# Editing a nanobody against a bacterial cytidyltransferase-like protein

The target is a bacterial cytidyltransferase-like domain-containing protein, possibly represented here by just one domain. The site comprises a helix, the loop that follows it, and neighboring stretches of chain.

Target sequence: MSVVFVGRFQPLHNGHVSVIQQYTDLVIAIGSSQYSRSADNPLNFAERLWCLQQVTTAPIVAVPDIHDDAHWVEHLLNIVYTVTPTVDGVISGNAHVQRLCQAAGVTVIPIVPTLPIDATALRQLIRQHNPIWKQYVPTVIHQSIEPIIAQTPA

Starting nanobody sequence: QVQLVESGGGSVQAGGSLRLSCAASGYTSKYFVIAWFRQAPGKGDERVAVIRISNGVTNYADSVKGRFTISQDNAKNTVYLQMNSLKPEDTALYYCASHDGLGFKEEYLNWGQGTQVTVSS

Computed backbone of the complex, before any changes:
């Protein structure tokens, strides 16, 4: 079963790692890959890529926003098909991505939440210097993400 | 109409090799995907190898990785499955199938009759 996991990974957290570990045939698509140093996208593509490479050997592709919902699924697939011949489903926790895939007739695989907290809340905790975020994020990436996220304005 | 004809099946002892061929005619799109499936007695179908014709990108089931290789010869409109280090568990009816489109959902619209592979211990 070949799947693509679409996310921003801002930052990567243990909920993402749990999804990655469930599949042996996975492509990871980093969405909004062109953005950095903003409230919602503090990490650039290379930083997100490095974080993921600490926890998986799966192929990783950059999917920049094109601001064109009508062509977004084709945009995703054209990129994904450079590294895998077929995709049996898309994993996403983003409702907009899910709706676009469903409208295109693409199978959506739901995420069962494993954490009580999401990436938005994690970014807030990091900016508040609240160490609780550390229990939800792989230890290996703590030093790489903390200063970047803490310095980006909310 | 896409038509698929398999050949190259047979009997071999464990550790042996076979090369299956899937001759395809009537290609309609550069999005064409050809896959090898197998069906062992009392088991469901398993997609063992797949190739995207336009760019040659391949993928394999975990059960055959490192032992099987899918390839293409576009001049002959033929896809091959090289099967090495064969095991008795590889005994199955092997058939190729195709789909033509961008969609994720595989609607394998064309499939061949199959060729039997028997691996004795």
């Amino acid at each position: 079963m070949s799947v693509v996991f679409v996310g921003r990974f801002q930052p990567l957290h243990n909920g993402h790692v749990s999804v990655i570990q469930q599949y042996t045939d996975l492509v990871i698509a980093i969405g909004s890959s062109q953005y950095s140093r903003s409230a919602d996208n503090p990490l650039n593509f290379a930083e997100r890529l490095w974080c993921l490479q600490q926890v998986t050997t799966a192929p990783i592709v950059a999917v920049p926003d094109i601001h064109d919902d009508a062509h977004w699924v084709e945009h995703l697939l054209n990129i994904v098909y450079t590294v895998t011949p077929t995709v049996d489903g898309v994993i996403s926790g983003n409702a907009h991505v899910q709706r676009l895939c469903q409208a295109a007739g693409v199978t959506v695989i739901p995420i069962v939440p494993t954490l009580p907290i999401d990436a938005t809340a994690l970014r807030q905790l990091i900016r508040q210097h609240n160490p609780i975020w550390k229990q939800y994020v792989p230890t290996v990436i703590h030093q790489s993400i903390e200063p970047i996220i803490a310095q980006t304005p909310a | 109409q896409v038509q698929l004809v398999e050949s190259g099946g047979g009997s071999v002892q464990a550790g042996g090799s076979l090369r299956l061929s899937c001759a395809a005619s009537g290609y309609t799109s550069k999005y064409f995907v050809i896959a090898w499936f197998r069906q062992a007695p009392g088991k469901g179908d398993e997609r063992v190898a797949v190739i995207r014709i336009s760019n040659g990108v391949t993928n394999y089931a975990d059960s055959v990785k490192g032992r099987f290789t899918i390839s293409q010869d576009n001049a002959k409109n033929t896809v091959y499955l090289q099967m090495n280090s064969l095991k008795p568990e590889d005994t199955a009816l092997y058939y190729c199938a195709s789909h033509d489109g961008l969609g994720f959902k595989e609607e394998y619209l064309n499939w061949g009759q199959g060729t039997q592979v028997t691996v004795s211990s």

All structures and binding outcomes here are computed rather than measured. Numbering is sequential along each chain and follows no antibody scheme. Each mutant is made from, and compared with, the best design so far, called the reference.

## 1. Glu106Arg

Glu106, in the nanobody's CDR3, only grazes target Thr86, Val87 and Asp88. The predicted effect of Glu106Arg on binding is neutral, so the reference stands. The arginine rests against Asp88 without forming a salt bridge, while binder Asn59 loses its hydrogen bond to target Ser2. The gain and loss may cancel.

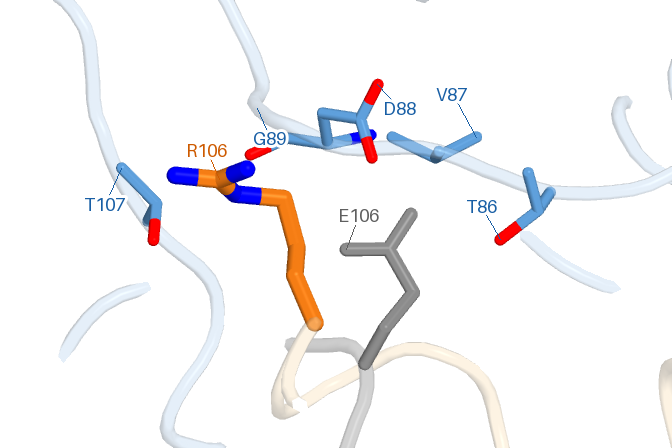
Glu106Arg near target Thr86, Val87 and Asp88, with the old side chain gray, the new one orange and target residues blue. Throughout, dashed lines are the polar contacts of just the one model drawn; the description keeps to bonds found in a majority of the models.

## 2. Val57Tyr + Leu102His

Val57 in CDR2 lies against target Val83, Thr84 and Pro85. Leu102 in CDR3 contacts target Glu74 and hydrogen-bonds through its backbone to target Tyr81. Judged against the reference, this mutant's predicted hold is far looser, and it is dropped. No reliable bound arrangement emerges. Tyrosine may crowd the target loop, or histidine may be too polar to replace leucine, but their effects cannot be separated.

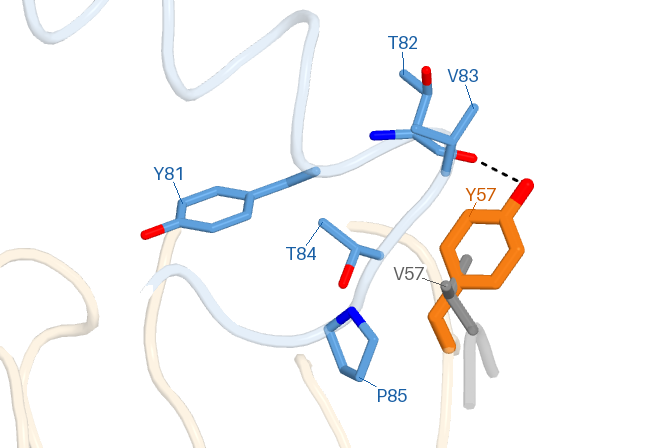
Val57Tyr beside target residues Tyr81 through Pro85.

## 3. Phe32Met + Asp100Glu

Neither Phe32 in CDR1 nor Asp100 in CDR3 has a lasting contact with the target. Taken together, the edits are predicted to favor binding, and the mutant becomes the reference.

The new side chains also stay off the target. However, binder Tyr31 gains a hydrogen bond to target Glu74 and binder Leu102 reaches target Leu77, while binder Val57 lets go of target Val83. The pair may adjust how the loops sit against the helix, though neither edit can be credited alone.

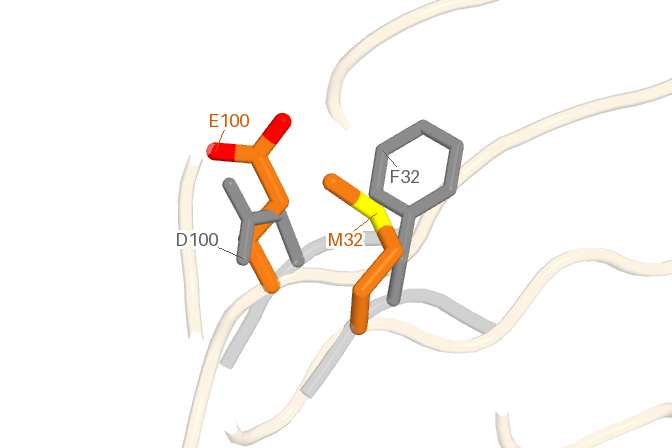
Phe32Met + Asp100Glu, with no target residue near enough to draw.

## 4. Asn55Leu

Asn55 in CDR2 hydrogen-bonds to the backbone of target Tyr81. The modelled effect of Asn55Leu is strongly detrimental, so asparagine stays. The mutant cannot be placed on the target with confidence. Leucine is similar in size but has no amide, which suggests that the hydrogen bond is what matters here.

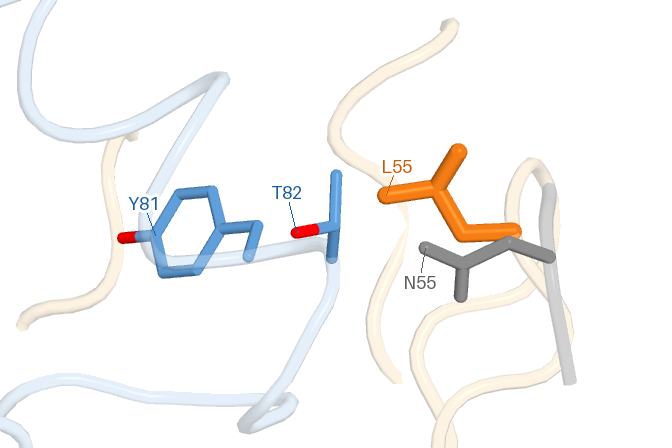
Asn55Leu beside target Tyr81 and Thr82.

## 5. Phe104Ser

In the reference, Phe104 of CDR3 rests on target Gly105 and Val106. With serine there, the computed hold is neither firmer nor looser, and the edit is not kept. Serine merely brushes those residues and target Val87 and Thr107, while binder Val50 picks up target Thr86. The aromatic ring seems dispensable in this setting, even though it touches the target.

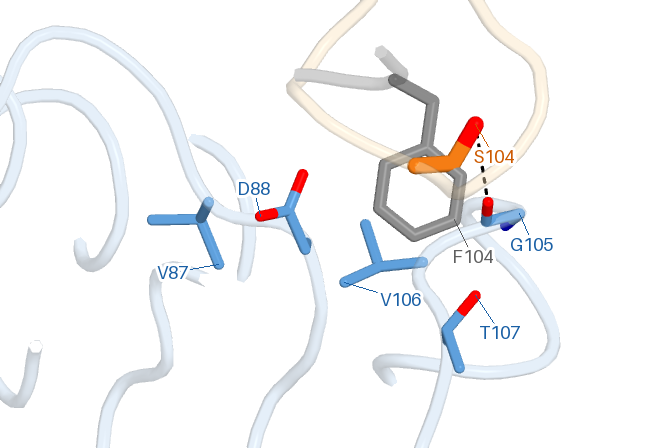
Phe104Ser with target Val87, Asp88, Gly105, Val106 and Thr107.

## 6. Gly103Val

Gly103 in CDR3 makes only glancing contact with target Leu77 and Tyr81. Taken on its own, Gly103Val is predicted to favor binding strongly, and it enters the reference.

The valine settles against target Val106. Around it, binder Val33 and Phe104 gain contact with target Thr86, and binder Val57 recovers target Val83. A compact hydrophobic side chain probably covers surface that glycine leaves bare, and its branching may also steady the loop.

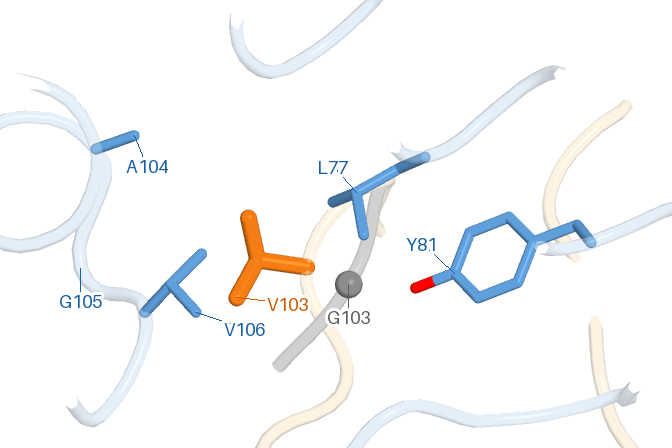
Gly103Val among target Leu77, Tyr81, Ala104, Gly105 and Val106.

## 7. Thr28Ile

Thr28 in CDR1 makes no persistent contact with the target. The predicted effect of Thr28Ile is strongly detrimental, and threonine is retained. Isoleucine does not engage the target either, yet binder Tyr31 loses its bond to target Glu74, and binder Leu102 comes away from target Glu74 and Leu77. Binder Phe104 now meets target Val73. A change in the shape of CDR1 is plausible, but the contacts do not reveal the cause.

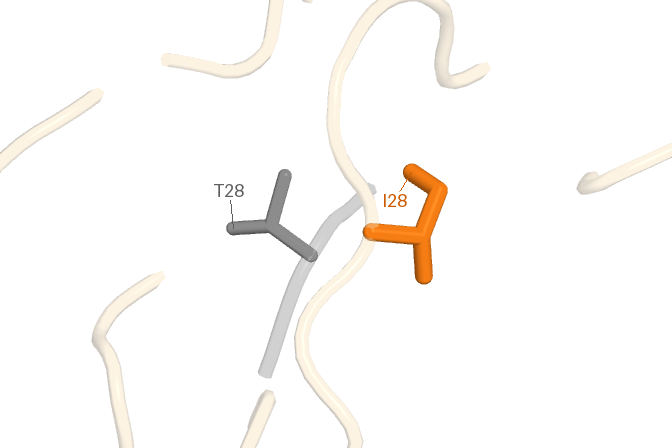
Thr28Ile, with the old binder laid onto the new pose and no target residue close enough to draw.

## 8. Leu102Asp

Binder Leu102 lies against target Glu74 and Leu77, with its backbone bonded to target Tyr81. Judged against the reference, the Leu102Asp mutant's modelled hold is far looser, so leucine stays. Aspartate keeps no stable contact. Binder Tyr31, Val103 and Phe104 also lose target Glu74, Val106 and Thr86, respectively. The likely trouble is that a negative charge replaces hydrophobic surface right beside the target's acidic Glu74.

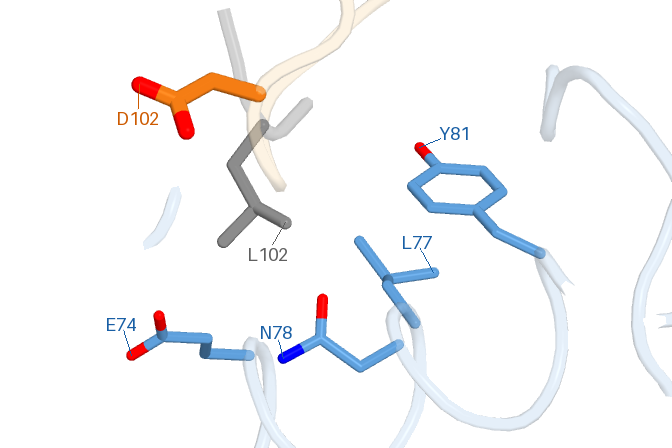
Leu102Asp facing target Glu74, Leu77, Asn78 and Tyr81.

## 9. Tyr31Arg

Tyr31 in CDR1 hydrogen-bonds to target Glu74. On its own, Tyr31Arg is predicted to disfavor binding strongly, and it is set aside. Arginine could in principle pair with the glutamate, but here it only skims target Asn78. Binder Leu102 loses its backbone bond to target Tyr81, and binder Val103 and Phe104 come off target Val106 and Thr86. The cost may lie more in this disturbance of CDR3 than in the loss of tyrosine's own bond.

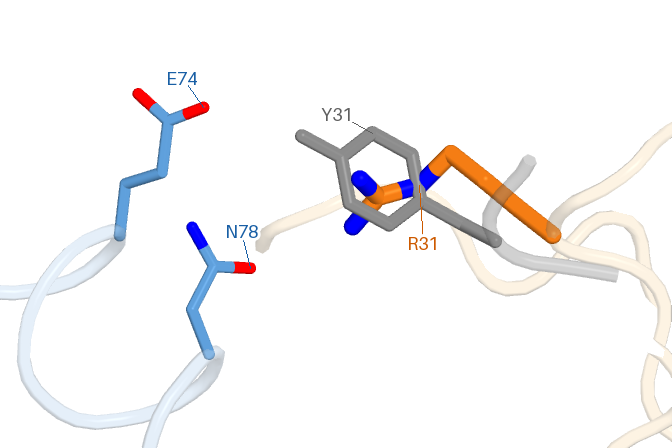
Tyr31Arg near target Glu74 and Asn78.

## 10. Arg52Tyr

Arg52 in CDR2 lies along target Tyr81 and Pro85 and hydrogen-bonds to the proline's backbone. The computed effect of Arg52Tyr is strongly detrimental, leaving the reference unchanged. No dependable complex is found. A rigid ring probably cannot reproduce arginine's combination of a flexible stem for packing and a hydrogen-bond donor at the tip.

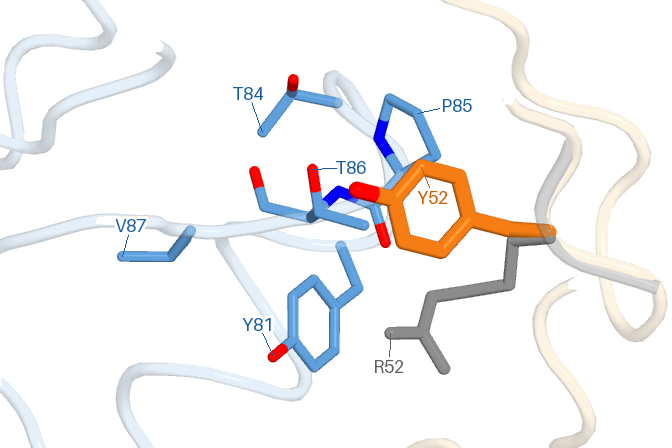
Arg52Tyr laid onto the earlier design's pose, with target Tyr81 and Thr84 through Val87.

## 11. Arg52Ile

Here isoleucine replaces the same binder arginine, which contacts target Tyr81 and Pro85. The predicted hold is far looser than the reference's, and the edit is discarded. The mutant's position on the target is uncertain. Isoleucine offers hydrophobic surface, but it is shorter and its side chain cannot bond to the Pro85 carbonyl, which may explain the loss.

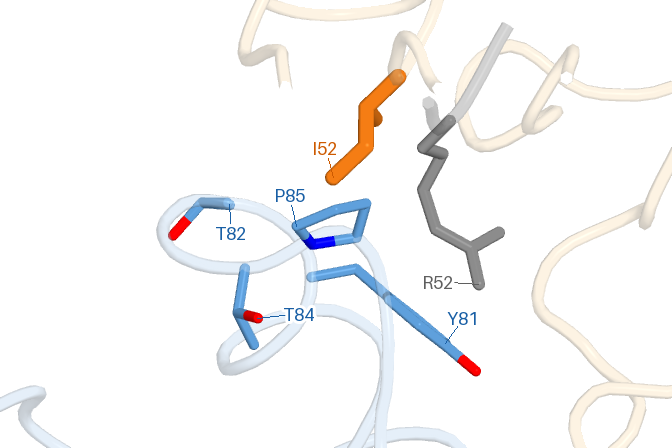
Arg52Ile with target Tyr81, Thr82, Thr84 and Pro85.

## 12. Tyr108Asp

Tyr108 in CDR3 has no sustained contact with the target. Taken alone, Tyr108Asp appears to favor binding in the prediction, and this mutant is the new reference. Aspartate also stays clear of the target, but binder Glu106 no longer sits close to the like-charged target Asp88. Relief of that repulsion may help. The explanation is tentative, since replacing Glu106 directly in the first mutant gives no net gain.

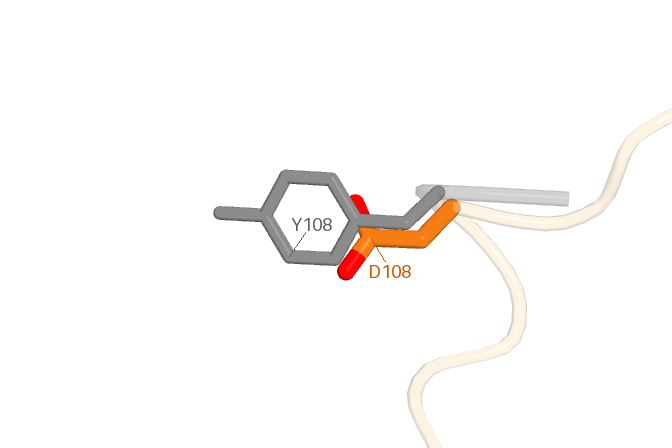
Tyr108Asp, with no target residue within drawing range.

## 13. Tyr31Arg + Asn59Ser

Binder Tyr31 bonds to target Glu74, while Asn59 in CDR2 hydrogen-bonds to target Ser2 and Asp25 and touches target Pro85. The predicted effect of the pair is neutral, and neither edit is carried forward.

Arginine now forms a salt bridge with Glu74 and a hydrogen bond to target Asn78. Serine keeps the Pro85 contact but loses asparagine's hydrogen bonds, so gains may offset losses. The contrast with mutant 9 could come from Asn59Ser or from the Tyr108Asp now in the reference.

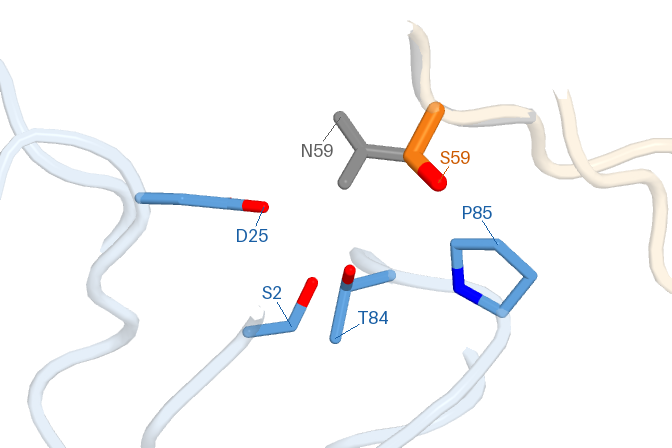
Asn59Ser with target Ser2, Asp25, Thr84 and Pro85.

## 14. Tyr31Phe

This edit removes the hydroxyl from binder Tyr31, the hydrogen-bond partner of target Glu74. Judged against the reference, the expected hold is neither firmer nor looser, and tyrosine remains. Phenylalanine has no lasting target contact, so the bond seems to be worth little, perhaps because water can readily replace it.

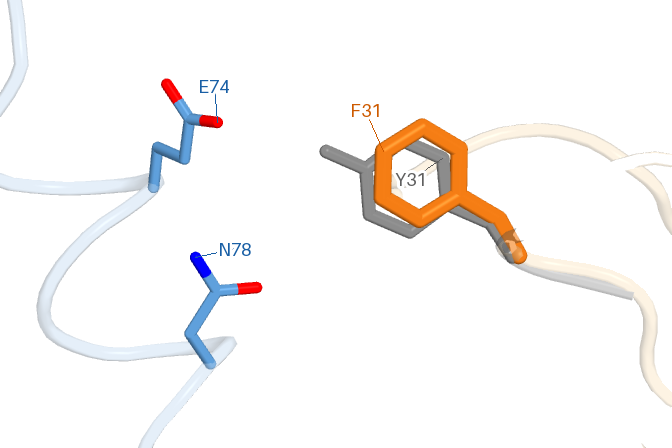
Tyr31Phe near target Glu74 and Asn78.

## 15. Leu102Ile + Phe104Val

In CDR3, Leu102 contacts target Glu74 and Leu77 and bonds through its backbone to target Tyr81, while Phe104 rests on target Thr86. Together, the edits are predicted to disfavor binding, and both are dropped. The new residues keep the same partners, so the contacts do not explain the decline. These beta-branched side chains may fit less snugly, but either edit could be responsible.

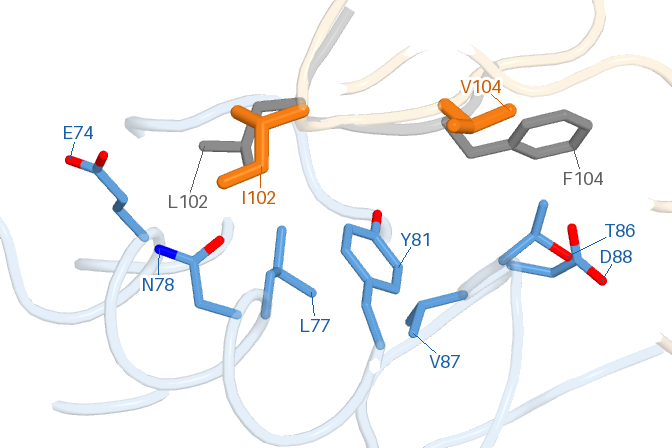
Leu102Ile + Phe104Val with target residues including Glu74, Leu77, Tyr81 and Thr86.

## 16. Val103Met

Val103 in CDR3 sits against target Val106. The modelled effect of Val103Met is detrimental, so valine stays. Methionine keeps that contact and extends to target Val87 and Asp88, yet the extra reach brings no net benefit. Its flexible chain probably costs more to hold still and braces the loop less than valine does.

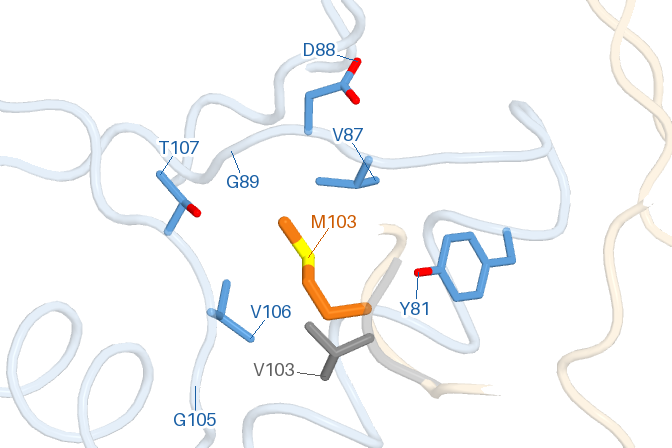
Val103Met with target residues including Tyr81, Val87, Asp88 and Val106.

## 17. Arg52Leu

Binder Arg52 lies against target Tyr81 and Pro85 and bonds to the latter's backbone. With leucine in its place, the predicted hold is far looser, and the reference stands. No trustworthy binding mode appears. As with tyrosine and isoleucine, bulk seems to be no substitute for arginine's reach and charged, hydrogen-bonding tip.

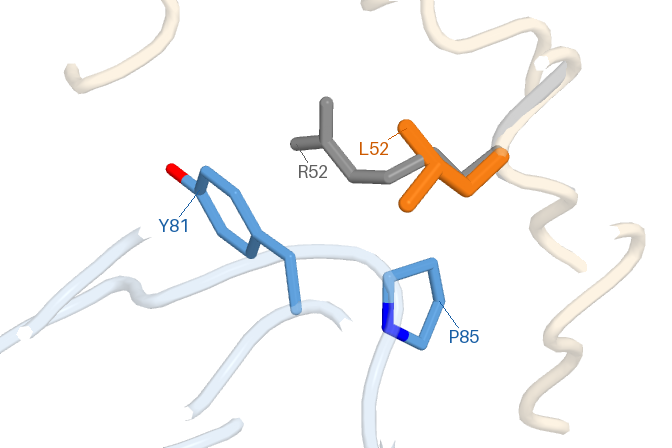
Arg52Leu laid onto the earlier design's pose, beside target Tyr81 and Pro85.

## 18. Val57Gly + Lys105Glu

Val57 in CDR2 covers target Thr82 through Pro85, and Lys105 in CDR3 touches target Gly105 and hydrogen-bonds to its backbone. Taken together, the edits are predicted to disfavor binding strongly, and they are not kept. Neither new residue maintains contact, the nanobody shifts on the target, and binder Asn59 loses its bonds to target Ser2 and Asp25. Lost packing, the charge reversal or both could be the cause.

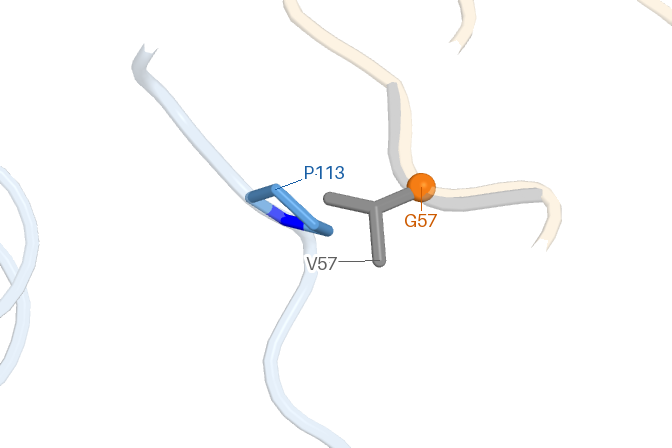
Val57Gly with target Pro113, the old binder laid onto the new pose.

## What this target wants from a binder

The best design is mutant 12, which carries Phe32Met + Asp100Glu + Gly103Val + Tyr108Asp. It is predicted to bind far better than the starting nanobody, and its interface is modelled with confidence.

Final sequence: QVQLVESGGGSVQAGGSLRLSCAASGYTSKYMVIAWFRQAPGKGDERVAVIRISNGVTNYADSVKGRFTISQDNAKNTVYLQMNSLKPEDTALYYCASHEGLVFKEEDLNWGQGTQVTVSS

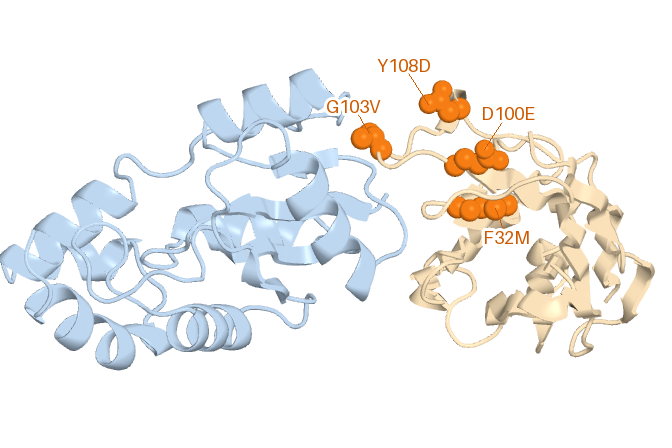
The final complex, with the target pale blue, the binder pale orange and side chains that differ from the start as orange spheres.

The predictions favor a CDR2 that meets target Tyr81 through Pro85 with both packing and hydrogen bonds to the backbone. That means arginine at binder position 52, asparagine at 55 and probably valine at 57, although that valine is only ever edited alongside another residue. Binder Asn59 adds bonds to target Ser2 and Asp25. Binder Val33 and Val50 cover target Thr86 and Pro85, and framework Arg47 forms a salt bridge with target Asp88, but these positions are untested.

In CDR3, the predictions favor aliphatic side chains that fit closely: leucine at 102 against the target helix, and valine at 103 against target Val106. Binder Lys105 contributes a bond to the target's backbone. Binder positions 31 and 104 are more forgiving, depending on the rest of the sequence.

The changes to avoid are hydrophobic or aromatic replacements for binder Arg52, leucine at 55, aspartate at 102, and either glycine or the longer methionine at 103. Residues outside the interface deserve care as well: Tyr108Asp and the Phe32Met + Asp100Glu pair improve predicted binding without steady target contact, whereas Thr28Ile sharply weakens it.